# Reading the interface between a minibinder and a CopG domain protein

The target is a bacterial ribbon-helix-helix CopG domain-containing protein, or one domain of it: MKRNYCLQTYVTAQVDDWIKAKARERGVSSSIVVGDCIHDAWMRDMEADLRTPATDPVRQNIFITVALDALLTYHPEADLRDLVVDAYHRRLVRLGLVAPRSAGDDHGE

The starting design is a 73-residue minibinder: MTREELKKELQQMNEEQKQAFWFNAAHNILAKVPGASKEDKPRIIDKLADLFQAFFLMFSYGKIDQFLDVIFS

The site is mostly helical. Target Phe63, Ile64, Ala67, Leu68 and Leu71 form a nonpolar surface that continues through Leu80, Leu83, Val84 and Ala87. Its polar residues include Arg59, Gln60, Arg90 and Arg91, with His75 and Glu77 in a loop. The binder meets it mainly through helices 2 and 3.

All structures and outcomes here are computed predictions, and no binding has been measured. Each mutant is compared with the parent sequence, meaning the best design up to that point.

## 1. S60Q

Binder Ser60, in helix 3, rests against target Pro57. What does a longer polar side chain do here?

Result: The predicted effect is neutral, and the parent sequence stays. The mutant cannot be placed reliably on the target, so its contacts offer no explanation.

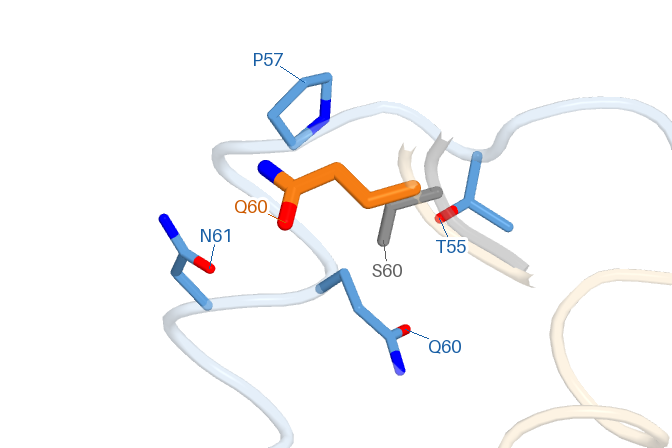
S60Q near target Thr55, Pro57, Gln60 and Asn61, with the old side chain gray, the new one orange and target residues blue. Here and below, any dashes link polar atoms that lie close in one sampled model; only those that persist from model to model count as bonds in the text.

## 2. A49L

Binder Ala49, in helix 3, only grazes target Arg91. How does leucine compare?

Result: The change is predicted to stabilize the complex and is carried forward. Leu49 lies against target Ala87 and Arg91, probably filling space that a methyl group leaves open. Elsewhere, binder Glu15 and Gln19 gain hydrogen bonds to target Gln60.

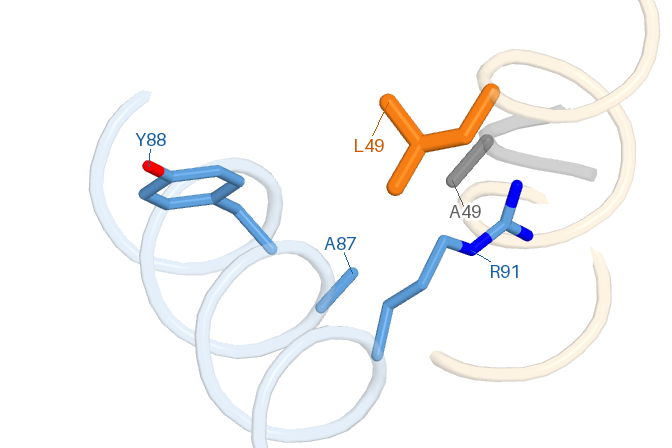
A49L beside target Ala87, Tyr88 and Arg91.

## 3. D50P

Binder Asp50, in helix 3, forms a salt bridge with target Arg91. What follows if it becomes proline?

Result: The change is computed to be strongly unfavorable and is dropped. No dependable binding geometry emerges. Proline removes the charge and cannot donate a backbone hydrogen bond, so it probably disrupts both the salt bridge and the helix.

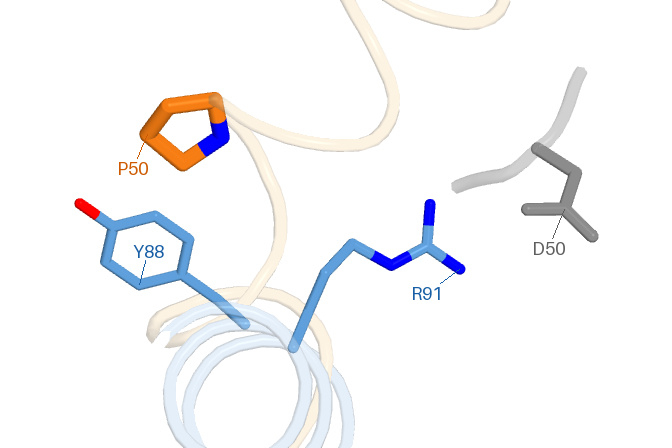
D50P, overlaid on the parent's pose, with target Tyr88 and Arg91.

## 4. F59M

Binder Phe59, in helix 3, leans on target Gln60. What is the effect of exchanging its ring for methionine?

Result: The predicted effect is positive, and F59M joins the parent sequence. Met59 keeps the same partner, while binder Phe56 gains contact with target Gln60 and Ile64, and binder Trp22 loses contact with that isoleucine. A flexible side chain may let this part of helix 3 settle closer.

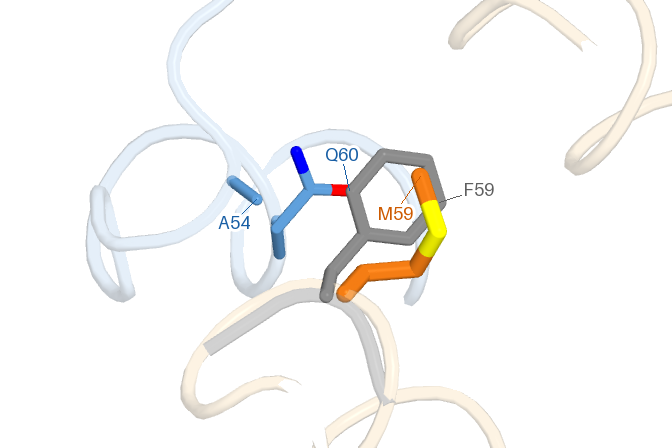
F59M near target Ala54 and Gln60, with the old binder overlaid on the new pose.

## 5. W22I

Binder Trp22, in helix 2, touches target Phe63 and Ala67. How does isoleucine, also nonpolar, fare?

Result: It is predicted to destabilize the complex greatly and is not kept. The mutant's placement is uncertain, but a short, branched side chain may be a poor substitute for a flat aromatic face against target Phe63.

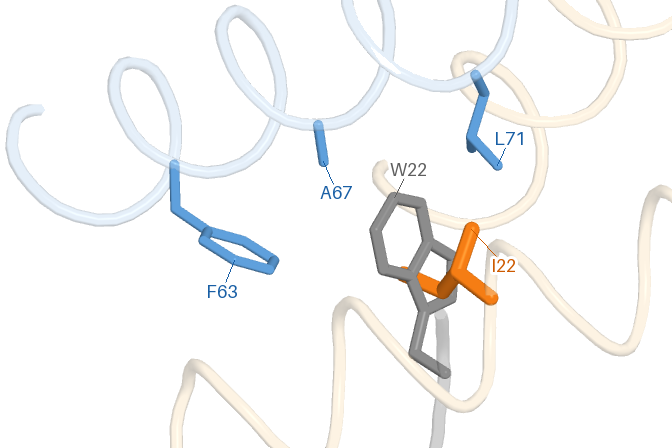
W22I, overlaid on the parent's pose, with target Phe63, Ala67 and Leu71.

## 6. Q19F

Binder Gln19, in helix 2, also sits against target Phe63. What happens with an aromatic ring in its place?

Result: The predicted effect is strongly negative, so Gln19 stays. No reliable arrangement is found for the complex. The ring may be too bulky here, and it cannot hydrogen-bond to nearby target Gln60.

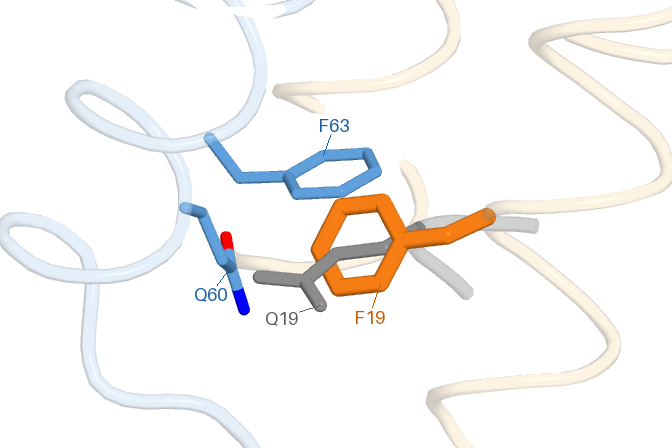
Q19F beside target Gln60 and Phe63.

## 7. M59Y

Binder Met59 contacts target Gln60. How does tyrosine compare?

Result: The change is computed to be unfavorable, and methionine remains. Tyr59 reaches target Thr55 as well as Gln60, but binder Phe52 parts from target Ile64, and binder Phe56 from target Gln60. As with phenylalanine, a rigid ring here seems to hinder neighboring packing.

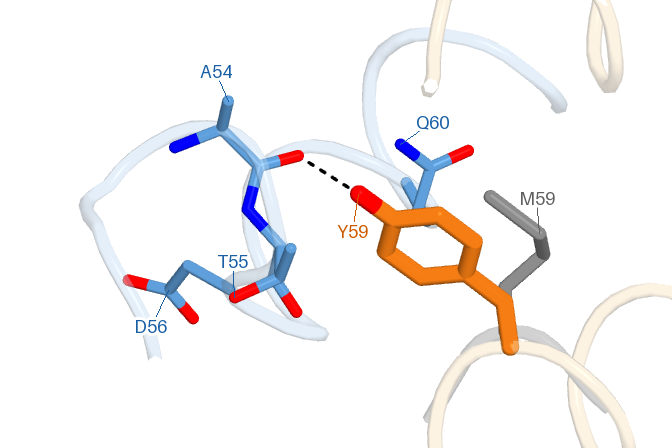
M59Y near target Ala54, Thr55, Asp56 and Gln60, with the old binder overlaid on the new pose.

## 8. I45M

Binder Ile45, in helix 3, nestles against target Leu83 and Val84. What does unbranched methionine do here?

Result: It is predicted to destabilize the complex severely and is discarded. Its contacts cannot be assigned with confidence. This patch may prefer a compact, branched side chain to a long, flexible one.

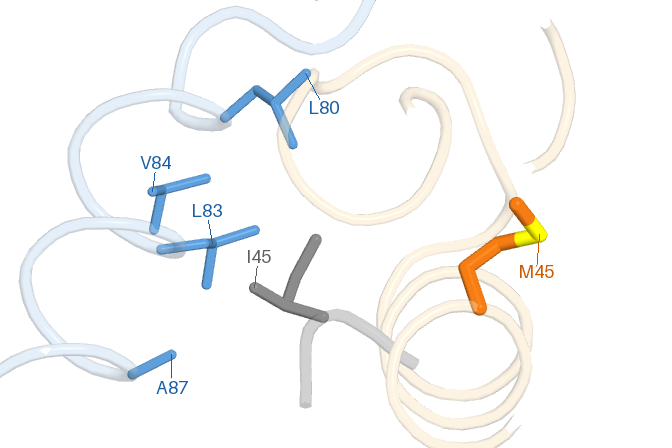
I45M, overlaid on the parent's pose, with target Leu80, Leu83, Val84 and Ala87.

## 9. F52T

Binder Phe52, in helix 3, spans target Ile64, Leu68 and Leu71. What is the effect of the smaller, more polar threonine?

Result: The change is computed to be favorable and enters the parent sequence. Thr52 touches only target Ile64, but binder Trp22 now reaches target Leu68, binder His27 meets target Leu71, and binder Gln19 regains its hydrogen bond to target Gln60. Removing bulk may give helix 2 room to approach.

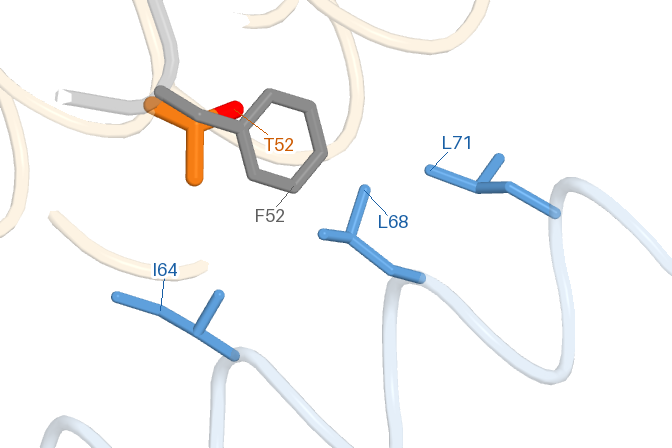
F52T beside target Ile64, Leu68 and Leu71.

## 10. P42E, F55Y and S60Q

In binder helix 3, Pro42 brushes target Arg90, Phe55 contacts target Phe63 and Ile64, and Ser60 meets target Pro57. What do glutamate, tyrosine and glutamine do together?

Result: The predicted effect is neutral, and none is kept. Binder Tyr55 hydrogen-bonds to target Gln60, and binder Gln60 to target Thr55, while Glu42 stays at the binder's edge of contact. These gains may be offset by the loss of binder Gln19's hydrogen bond and binder Asp46's salt bridge to target Arg90.

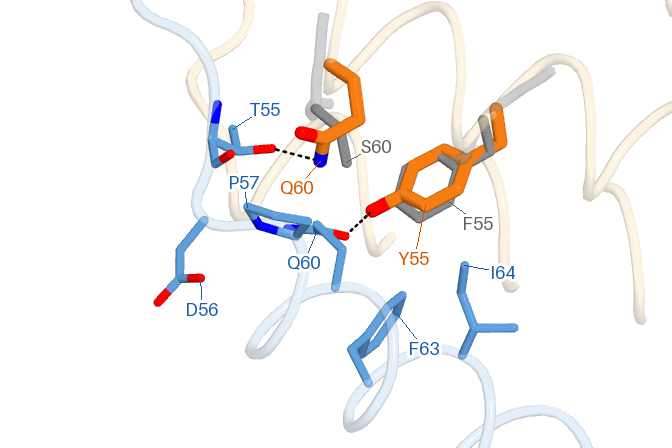
S60Q and F55Y with target Thr55, Pro57, Gln60, Phe63 and Ile64.

## 11. W22S, L30H and K41N

Binder Trp22 covers target Phe63, Ile64, Ala67 and Leu68. Binder Leu30 contacts target Leu71 and Leu80 and has a backbone hydrogen bond with His75. Binder Lys41 pairs with target Glu77 and touches Leu83. How do serine, histidine and asparagine fare?

Result: The combination is computed to be highly unfavorable and is set aside, with no trustworthy bound structure. Losing nonpolar surface and a salt bridge is a plausible cause, though no single change can be blamed.

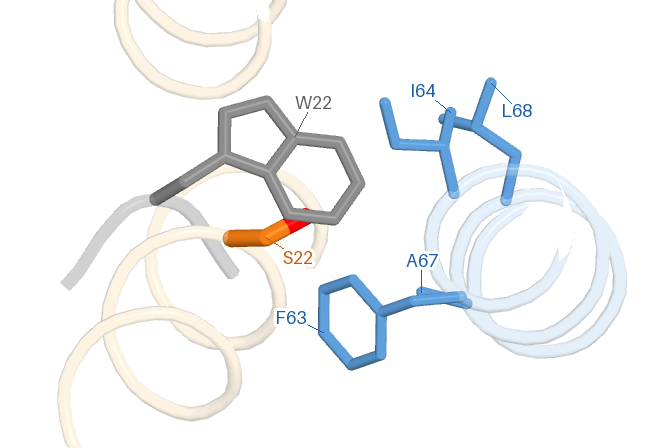
W22S, overlaid on the parent's pose, with target Phe63, Ile64, Ala67 and Leu68.

## 12. Q11N

Binder Gln11, in helix 1, has no consistent target partner in the parent sequence. Does shortening it to asparagine matter?

Result: Predicted stability is essentially unchanged, and Gln11 stays. Asn11 only skims target Glu47, probably too lightly to count.

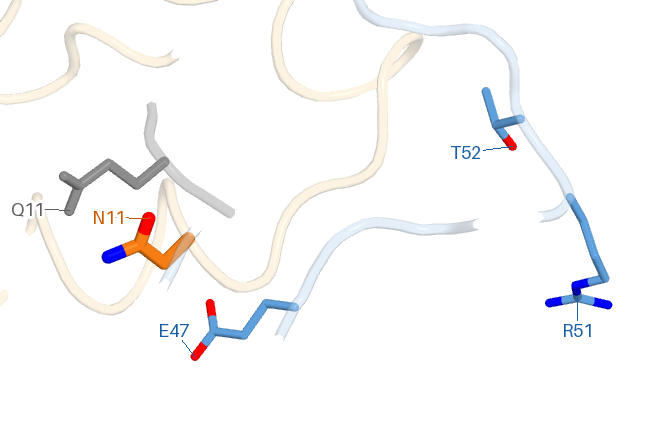
Q11N near target Glu47, Arg51 and Thr52.

## 13. Q11E

What if the same unpartnered binder Gln11 becomes negatively charged glutamate?

Result: The change is computed to be neutral and is not retained. Glu11 finds no lasting contact, even with target Arg51 nearby.

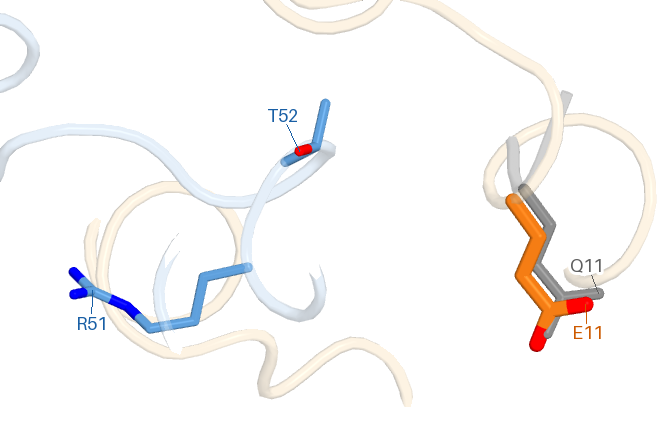
Q11E near target Arg51 and Thr52.

## 14. Q11V

How does nonpolar valine compare with binder Gln11?

Result: The predicted effect is again neutral, leaving the parent sequence in place. Val11 just brushes target Asp49. Such tolerance suggests that this position contributes little to the interface.

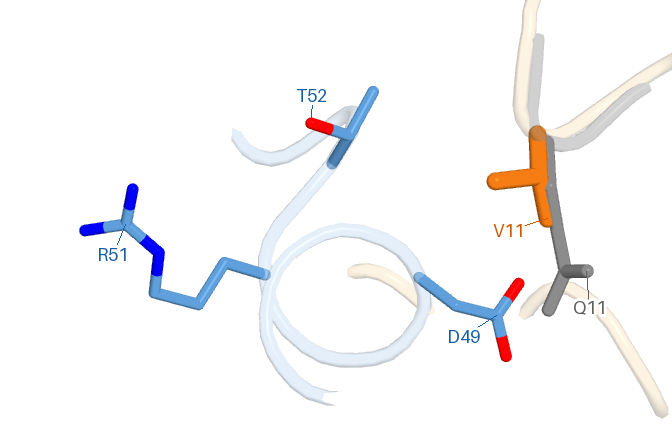
Q11V near target Asp49, Arg51 and Thr52.

## 15. W22F

Binder Trp22 lies across target Phe63, Ile64, Ala67 and Leu68. What does a smaller aromatic ring do?

Result: The complex is predicted to be about as stable as before, and the change is not adopted. Phe22 contacts only target Phe63. Set beside W22I, this suggests that an aromatic ring matters more than tryptophan's full reach.

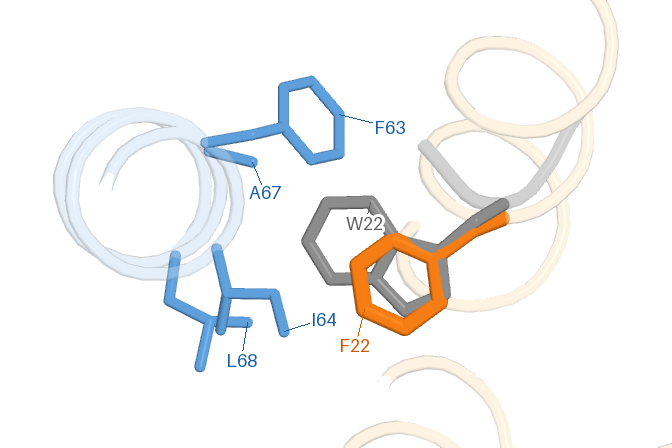
W22F beside target Phe63, Ile64, Ala67 and Leu68.

## 16. W22Y, I45V and S60V

Binder Trp22 covers the patch around target Phe63, binder Ile45 meets target Leu83 and Val84, and binder Ser60 touches target Pro57. What is the effect of a tyrosine and two valines?

Result: Together they are predicted to stabilize the complex, and all are carried forward. Tyr22 keeps target Phe63, Val45 keeps both partners, and Val60 contacts target Gln60 as well as Pro57. Binder Leu48 also gains target Leu68. Preserving the ring and the branching while adding nonpolar surface may help, but the individual contributions cannot be separated.

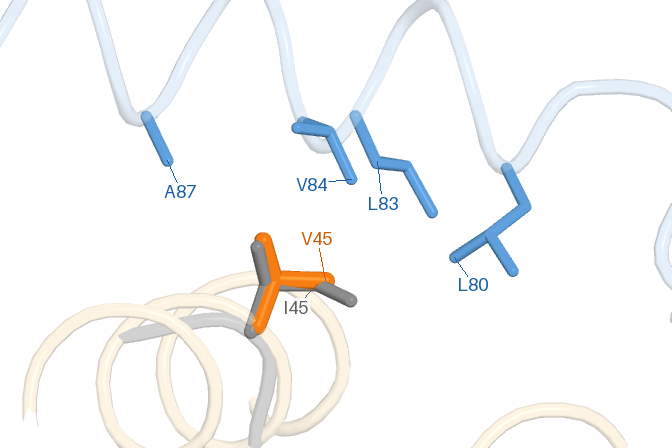
I45V beside target Leu80, Leu83, Val84 and Ala87.

## 17. E15D, Q19A and F23L

In binder helix 2, Glu15 forms a salt bridge with target Arg59, and both Glu15 and Gln19 hydrogen-bond to target Gln60. Gln19 also touches target Phe63, while binder Phe23 rests on target Ala67 and Leu71. What happens when all three shrink?

Result: The predicted effect is strongly negative, and the parent sequence stands. Asp15 makes only glancing contacts, Ala19 meets target Ile64, and Leu23 shifts to target Phe63, Ala67 and Leu68. The lost polar bonds are a likely factor, although altered packing could also contribute.

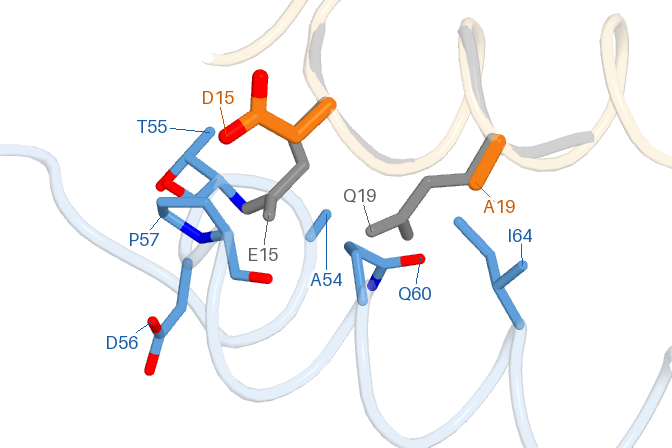
E15D and Q19A near target Thr55, Asp56, Pro57, Gln60 and Ile64, with the old binder overlaid on the new pose.

## 18. A26L

Binder Ala26, in helix 2, scarcely reaches target Leu71. How does leucine fare here?

Result: It is predicted to destabilize the complex, so alanine stays. Leu26 contacts target Leu68 and Leu71, while binder Glu15 loses its packing against target Arg59. The contacts do not clearly explain the outcome, though extra central bulk may shift helix 2.

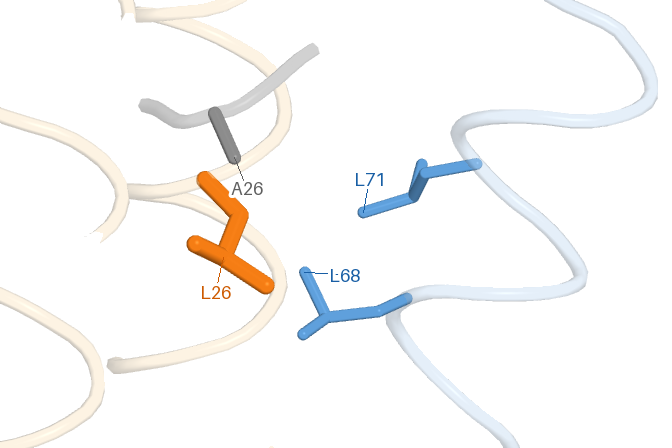
A26L beside target Leu68 and Leu71.

## 19. P42S

Binder Pro42, in helix 3, lightly touches target Arg90. What does serine do there?

Result: The change is computed to be neutral and is not kept. Ser42 hydrogen-bonds to target Arg90, but such a bond may do little more than replace one with water.

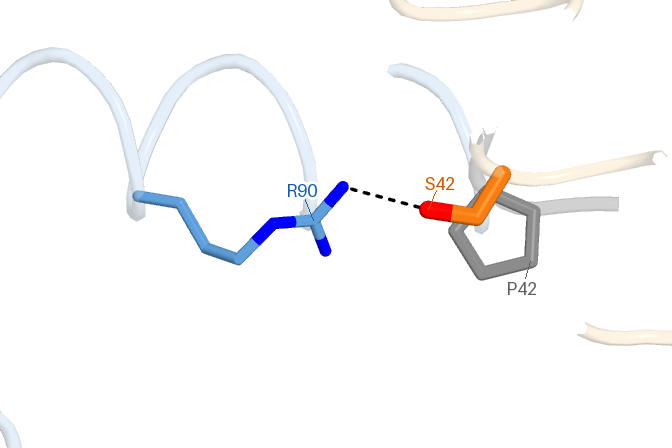
P42S beside target Arg90.

## What this target wants from a binder

The best design carries W22Y, I45V, A49L, F52T, F59M and S60V. Its interface is modelled with confidence, and its complex is computed to be far more favorable than the starting one.

Its sequence is: MTREELKKELQQMNEEQKQAFYFNAAHNILAKVPGASKEDKPRIVDKLLDLTQAFFLMMVYGKIDQFLDVIFS

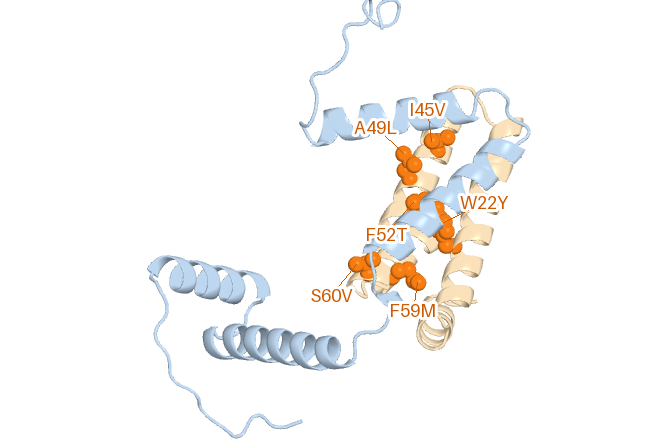
The whole final complex, with the target pale blue, the binder pale orange and side chains that differ from the start as orange spheres.

Along binder helix 2, the predictions favor an aromatic residue at 22 against target Phe63. They also favor retaining binder Glu15, Gln19 and Phe23 as a group, with polar bonds to target Arg59 and Gln60 and packing against target Ala67 and Leu71.

Along helix 3, they favor a compact, branched residue at 45, leucine at 49 and flexible methionine at 59. Valine at 60 is supported only in combination. The best model keeps salt bridges from binder Lys41, Asp46 and Asp50 to target Glu77, Arg90 and Arg91, respectively.

Near target Leu68 and Leu71, the predictions prefer small binder residues, Ala26 and Thr52, even though larger ones touch more of the target. Binder positions 11 and 42 appear tolerant. The choices to avoid, as computed, are proline at 50, a nonaromatic residue at 22, methionine at 45, rings at 19 or 59, and added bulk at 26 or 52.